Client: The target is a Bacillus DNA primase/nucleoside triphosphatase C-terminal domain-containing protein.

Target sequence: MNNEVVRSKLTEIKKLKKIIAEYENKSRKRNTQDIRSVQVFINSNYEKSFYNDTEKFVDLYNEYKEWCKENEDMYRFSVISFEYYLHDLGFDIRKVSRSSNKFVFGIRKKGDSIAPKTNL

Starting nanobody, numbered sequentially along the chain: QVQLQESGGGSVQPGGSLTLSCAASGYTDDIISMGWFRQAPGKENEGVAAIETDDGITTYADSVKGRFTISRDNAKDTVYLRMNSLKPEDTAIYYCASWVYDSDRDRIIPYWGQGTQVTVSS

Co-folded model of the target and the binder:
Amino acid sequence: MNNEVVRSKLTEIKKLKKIIAEYENKSRKRNTQDIRSVQVFINSNYEKSFYNDTEKFVDLYNEYKEWCKENEDMYRFSVISFEYYLHDLGFDIRKVSRSSNKFVFGIRKKGDSIAPKTNL
Amino acid sequence: QVQLQESGGGSVQPGGSLTLSCAASGYTDDIISMGWFRQAPGKENEGVAAIETDDGITTYADSVKGRFTISRDNAKDTVYLRMNSLKPEDTAIYYCASWVYDSDRDRIIPYWGQGTQVTVSS
Repeated sequence: MNNEVVRSKLTEIKKLKKIIAEYENKSRKRNTQDIRSVQVFINSNYEKSFYNDTEKFVDLYNEYKEWCKENEDMYRFSVISFEYYLHDLGFDIRKVSRSSNKFVFGIRKKGDSIAPKTNL
Repeated sequence: QVQLQESGGGSVQPGGSLTLSCAASGYTDDIISMGWFRQAPGKENEGVAAIETDDGITTYADSVKGRFTISRDNAKDTVYLRMNSLKPEDTAIYYCASWVYDSDRDRIIPYWGQGTQVTVSS
């Protein structure tokens, strides 16, 4: 068996175990905090966009963390779980070829116009 | 900077066809996707179709699926929107859009054309 394939699968299993453990720990706190915080954060402040409107992933997560401080009834997920839940909500998250940062695709702040912003 | 020029608009009767084209010029190496929006009088802009430059994955609004096809000329920075079975509700100004990675800002920046009118009336 290829060691690189085995190592890749073990890394994926590690990530999934962290997500499951965090969810199980949150279940013990369920009567004090809402576990739907990522969905509520996104639905309150953002919407799905048809096009490659984007947000820088790290900026979005930092905004989510600050939002959770202001919404203390919401459970604050780790960055790994936040990324997983964004994928679960249907957003594509990837690097563009020349950036060290990941971008969340198909997302736009509520209230932003779909109309073009051009420098004519 | 990226500049976009639409062409191919015009008037047709219901059930007719048109093909729009959009040529991108300027610093086009970092275009990650291109697409089309439209705006009918008194309405907000509506996304119509988009295509990714790397893998050619396409996306369509539900209102145009099966009738419109977006394609890209791999040798040129040009995209096409083939519109079939046109309806009066397709009447709008159609804008080409591009999403370009800006390495100086580390951001993806949208650029838009001036628009081309499509009118569908009996």

Consultant: Every structure and binding effect here is inferred by computation, not observed in an experiment.

Client: Do S33L, T59H and Y101G together damage the nanobody's binding?

Consultant: They do; predicted binding suffers. In the starting binder, S33 in CDR1 hydrogen-bonds to target N52, T59 in CDR2 rests against target F50, and Y101 in CDR3 lies across target V96, R98 and S99. The variant has no reliable placement. Losing the tyrosine ring could matter, but the three effects can't be separated.

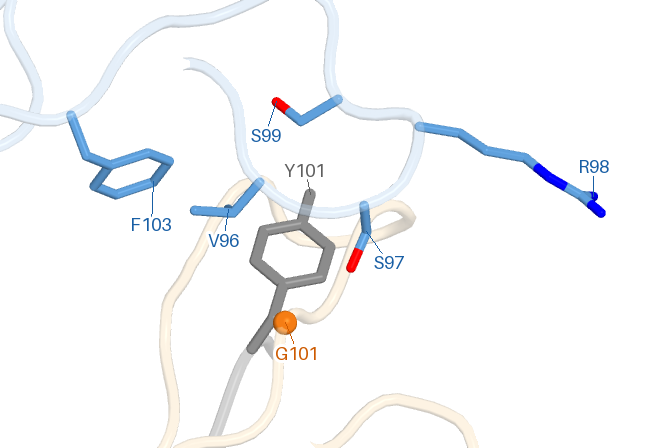
Y101G near target V96, R98 and S99, with the old side chain gray, the new one orange and target residues blue. Throughout, dashed lines are the polar contacts of just the one model drawn; some don't hold up in repeat predictions, and the text doesn't count them.

Client: Do I32D, A50Q and I108V make the starting design a better binder?

Consultant: No, a far worse one, as predicted, with no dependable pose. Binder I32 grazes target V96, A50 meets target F50, and I108 sits against target T54 and F103. Adding polar groups and trimming a side chain may all suit these largely nonpolar surfaces poorly.

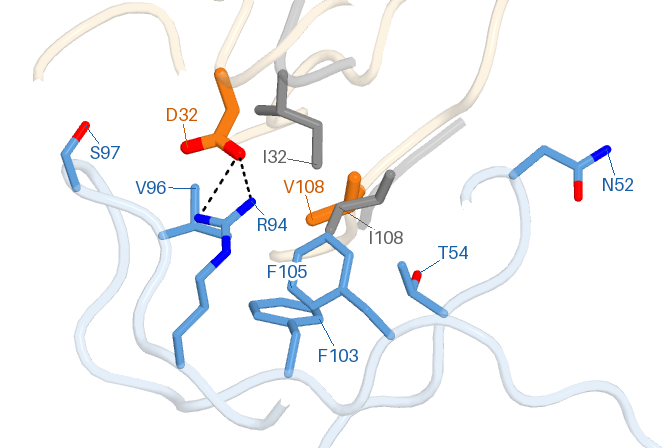
I108V and I32D with target T54, V96 and F103.

Client: Would you expect D30S, S33R and D106P to help engagement?

Consultant: No, they should hinder it greatly, leaving the pose uncertain. Binder D30 forms a salt bridge with target R98. D106 in CDR3 forms another with target K56, and hydrogen-bonds to target S99, N101 and, through the backbone, K56. Both charges disappear, proline lacks a backbone NH, and bulky arginine replaces the serine bonded to target N52.

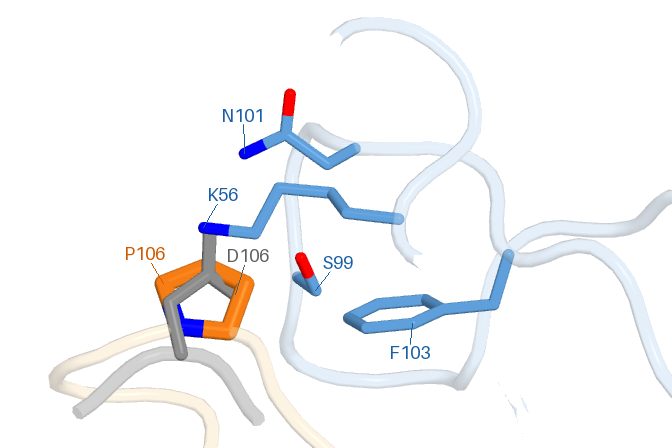
D106P laid onto the earlier pose, beside target K56, S99 and N101.

Client: Imagine the starting design with only G35F and T59V. How would its affinity compare?

Consultant: Predicted affinity is lower, and the placement is unclear. Binder G35 makes no lasting target contact, so a ring there may crowd the nanobody itself. Valine also removes the hydroxyl of T59, beside target F50.

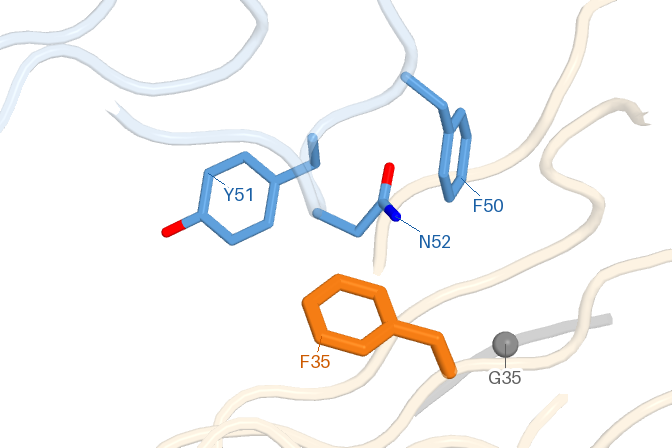
G35F near target F50, Y51 and N52.

Client: Assess whether Y101A with I108V damages binding.

Consultant: It does; predicted binding suffers badly. Both CDR3 side chains shrink, probably leaving less to cover target V96, R98 and S99 from one position, and T54 and F103 from the other. No trustworthy pose emerges, so the starting sequence remains the working design.

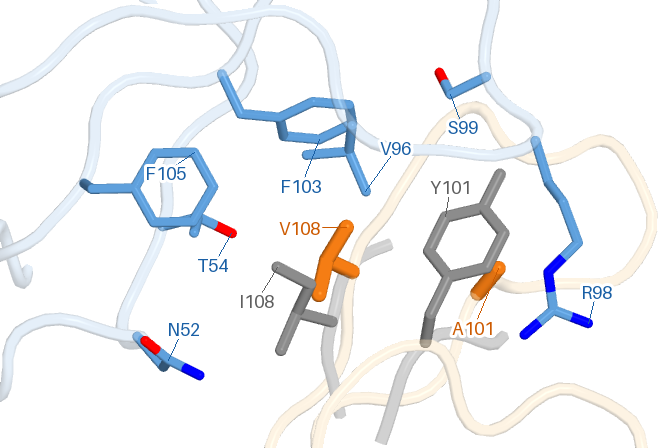
I108V and Y101A with target T54, V96, R98 and F103.

Client: Do I57A and P110R make it a better binder?

Consultant: Yes, by prediction they do. Binder P110 in CDR3 only brushes target K117, whereas arginine forms a salt bridge with target D53 and hydrogen-bonds to the backbone of target S113. Binder W99 also gains contact with target F50. Position 57 in CDR2 has no steady contact either way, so the new charge pair is the likelier cause. Both changes enter the working design.

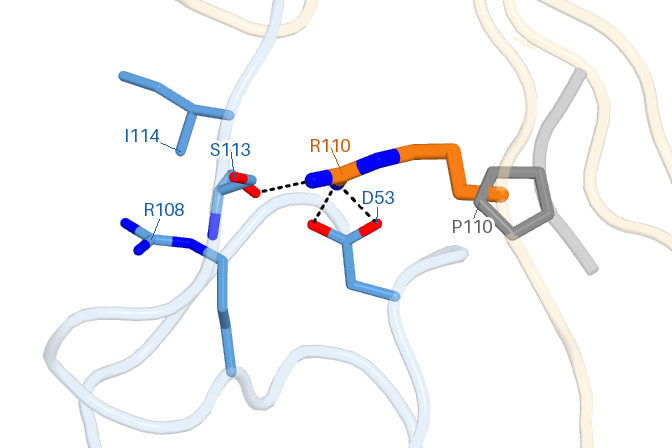
P110R with target D53, R108 and S113.

Client: Would you expect S33I and Y101E to help it engage?

Consultant: No, they should be a major hindrance, and the model finds no convincing pose. Isoleucine can't make the serine's hydrogen bond to target N52. Glutamate might seem suited to target R98, but it gives up the broad ring lying against that residue and target S99.

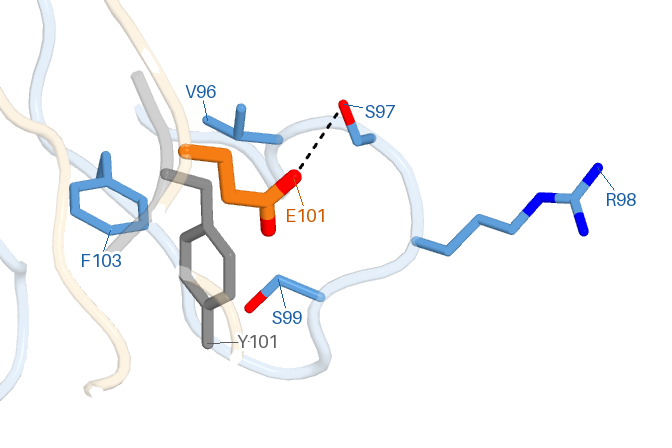
Y101E near target R98 and S99.

Client: Suppose a variant differs from the working design only by A50N and D106T. How does its affinity compare?

Consultant: It is predicted to be much lower, with the binding geometry unresolved. Asparagine puts a larger, polar group against target F50. Threonine can't form the salt bridge to target K56, and may not preserve the hydrogen bonds to target S99 and N101.

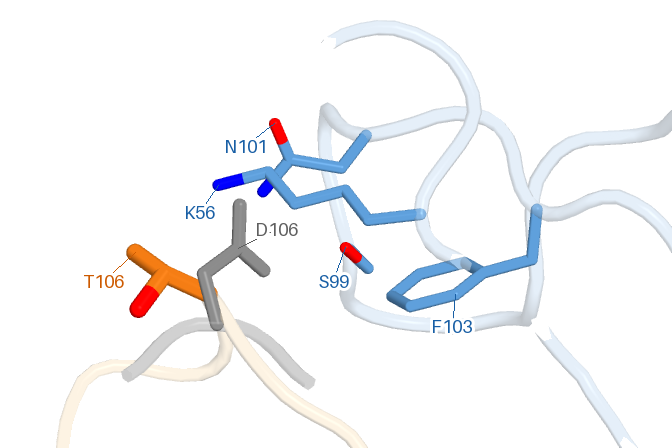
D106T beside target K56, S99 and N101.

Client: Do the CDR2 changes E52D and T59Y damage binding?

Consultant: They don't; predicted binding is about stable. The shorter aspartate loses the salt bridge to target R94, only skimming it and target N52. Binder T59 touches target F50 and Y51, while tyrosine keeps just Y51. Binder Y101 gains target F103, but D30 loses packing with target R98, and D106 loses its bonds to target S99 and the K56 charge. The contacts don't explain why so little changes overall. The working design stays.

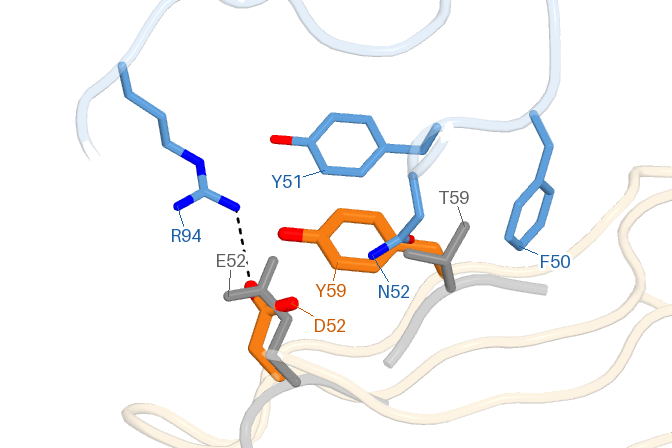
T59Y and E52D with target F50, Y51, N52 and R94.

Client: Do A50V and Y101G make a better binder?

Consultant: No, the prediction is a far worse one, without a settled pose. Valine is nonpolar but may be too bulky against target F50. Glycine removes the ring covering target R98 and S99 and may loosen CDR3. Either could be responsible.

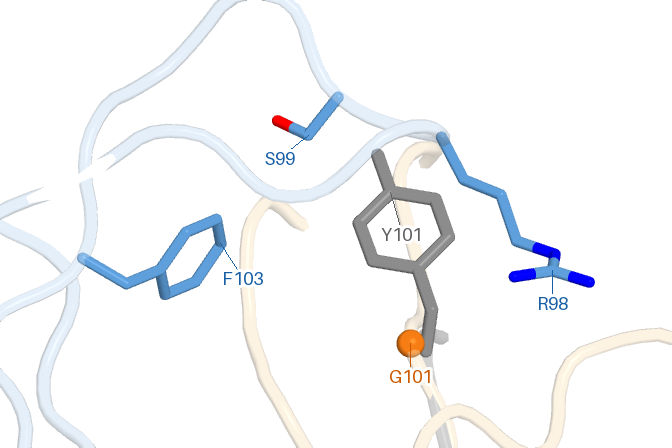
Y101G laid onto the earlier pose, near target R98, S99 and F103.

Client: Would you expect S33G, Y101E and D106F to help engagement?

Consultant: No, they should hinder it severely. The variant gives up the hydroxyl bonded to target N52, the ring against target R98 and S99, and the carboxylate paired with target K56. With three losses and no credible placement, blame can't be assigned.

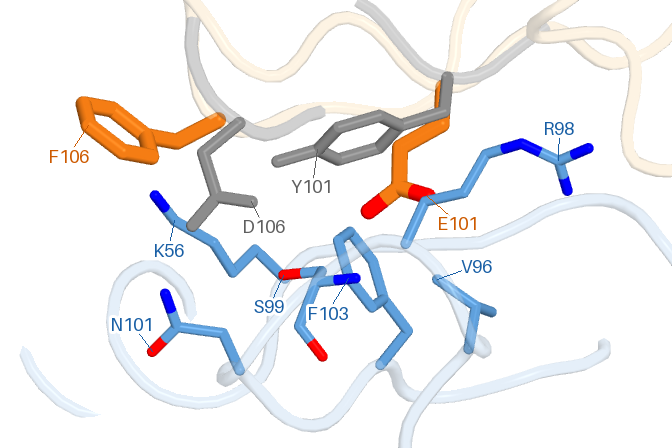
D106F and Y101E laid onto the earlier pose, near target K56, R98, S99 and N101.

Client: Imagine the working design with only D54K, R107H and I108Y. How would affinity compare?

Consultant: Predicted affinity is higher. Binder I108 contacts target T54 and F103; tyrosine keeps both and reaches V96 and F105, plausibly filling this mostly hydrophobic patch better. Binder position 54 still has no steady contact, and 107 still just grazes target F103.

The pose shifts too. Binder I32 meets target N52, and framework residues F37 and N45 engage target R108, while the salt bridges to target R94 and R98 are lost. The tyrosine is the likeliest contributor, though it isn't isolated. All three changes carry forward.

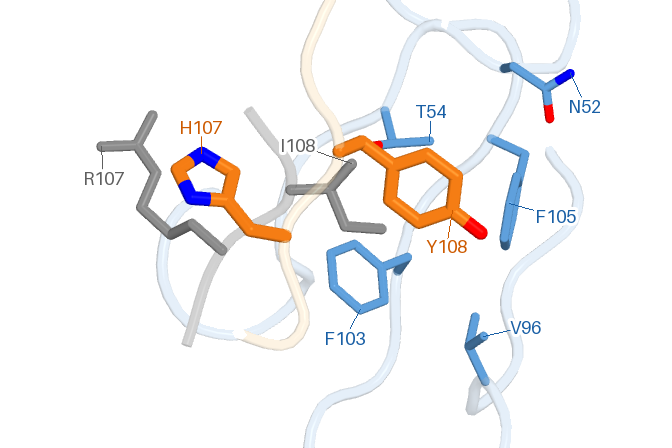
I108Y and R107H with target T54, V96, F103 and F105.

Client: Assess whether Y101I and R110H damage binding.

Consultant: They do, heavily, in the prediction, and no firm pose remains. Binder Y101 now leans on target V96, a fit isoleucine may not reproduce. Histidine, shorter and mostly neutral, would ease the arginine's like-charge approach to target R108 but probably forfeit the salt bridge to target D53.

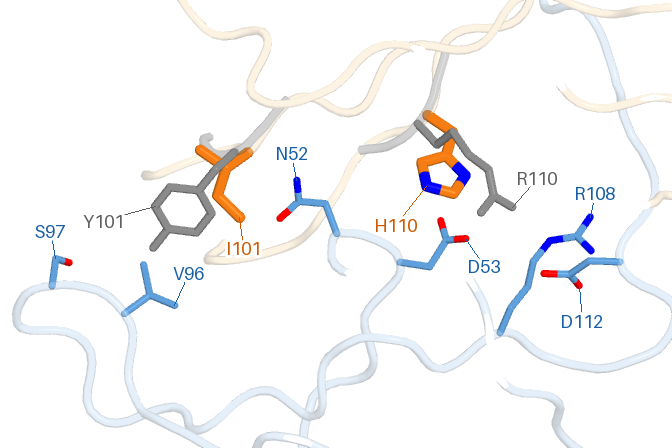
Y101I and R110H laid onto the earlier pose, near target D53, V96 and R108.

Client: Do I32F and Y108F make it a better binder?

Consultant: No, it is predicted to be worse. Binder F108 keeps target T54, V96 and F103 but loses F105, which binder F32 now touches in place of target N52. The pose moves: binder E52 regains its salt bridge to target R94, and W99 and N45 gain hydrogen bonds to the target backbone. However, F37 and N45 release target R108, and N45 loses the backbone of target D112. The missing hydroxyl or the added CDR1 bulk could be behind this.

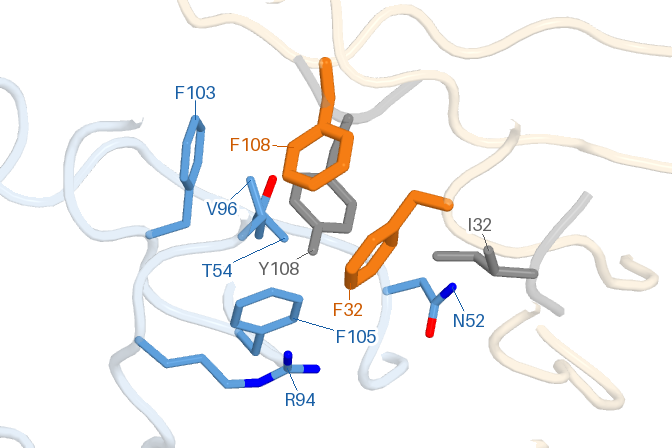
Y108F and I32F with target N52, T54, V96, F103 and F105.

Client: Would you expect D30G and S33G to help engagement?

Consultant: Yes, they should help, and both are kept. Binder D30 no longer has a steady contact, and glycine makes none either. G33 only brushes target N52, where serine made a hydrogen bond. These contacts don't explain the gain; extra CDR1 flexibility is one possibility. It does suggest that S33G is not the main problem when combined with Y101E and D106F.

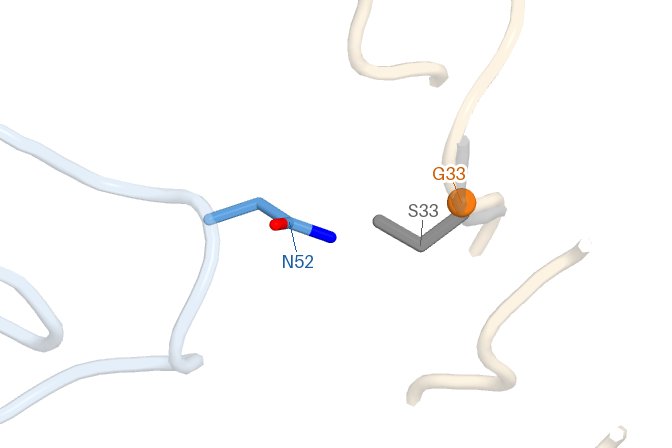
S33G beside target N52.

Client: Which design is best overall?

Consultant: That variant, carrying D30G, S33G, D54K, I57A, R107H, I108Y and P110R. It is predicted to bind far better than the start, with a confidently modelled interface.

Final sequence: QVQLQESGGGSVQPGGSLTLSCAASGYTDGIIGMGWFRQAPGKENEGVAAIETKDGATTYADSVKGRFTISRDNAKDTVYLRMNSLKPEDTAIYYCASWVYDSDRDHYIRYWGQGTQVTVSS

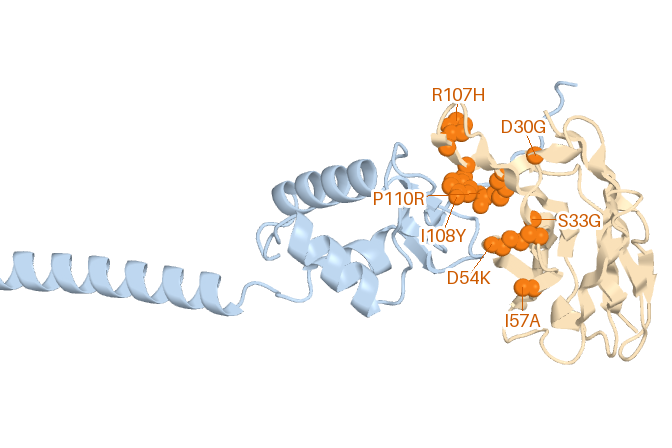
The final complex, with the target pale blue, the binder pale orange and side chains differing from the start as orange spheres.

Client: What does this target want from a binder?

Consultant: The predictions favor an interface led by CDR3. That means tyrosine at binder 108 over target T54, V96, F103 and F105, with Y101 beside it on V96 and F103. Arginine at binder 110 pairs with target D53, binder W99 spans target F50, N52 and D53, and binder D106 hydrogen-bonds to target N101.

Around that core, they favor small A50 against target F50, I32 against target N52, and glycines at binder 30 and 33. The framework contributes too: binder F37 and N45 meet target R108, while Y95 and W112 lie against target I114. The early salt bridges to target R94 and R98 appear dispensable.

They disfavor variants that replace binder Y101 or D106, enlarge position 33 or 50, or shrink 108. Each of those changes comes paired with others, so these are warnings about combinations rather than proof against any single residue.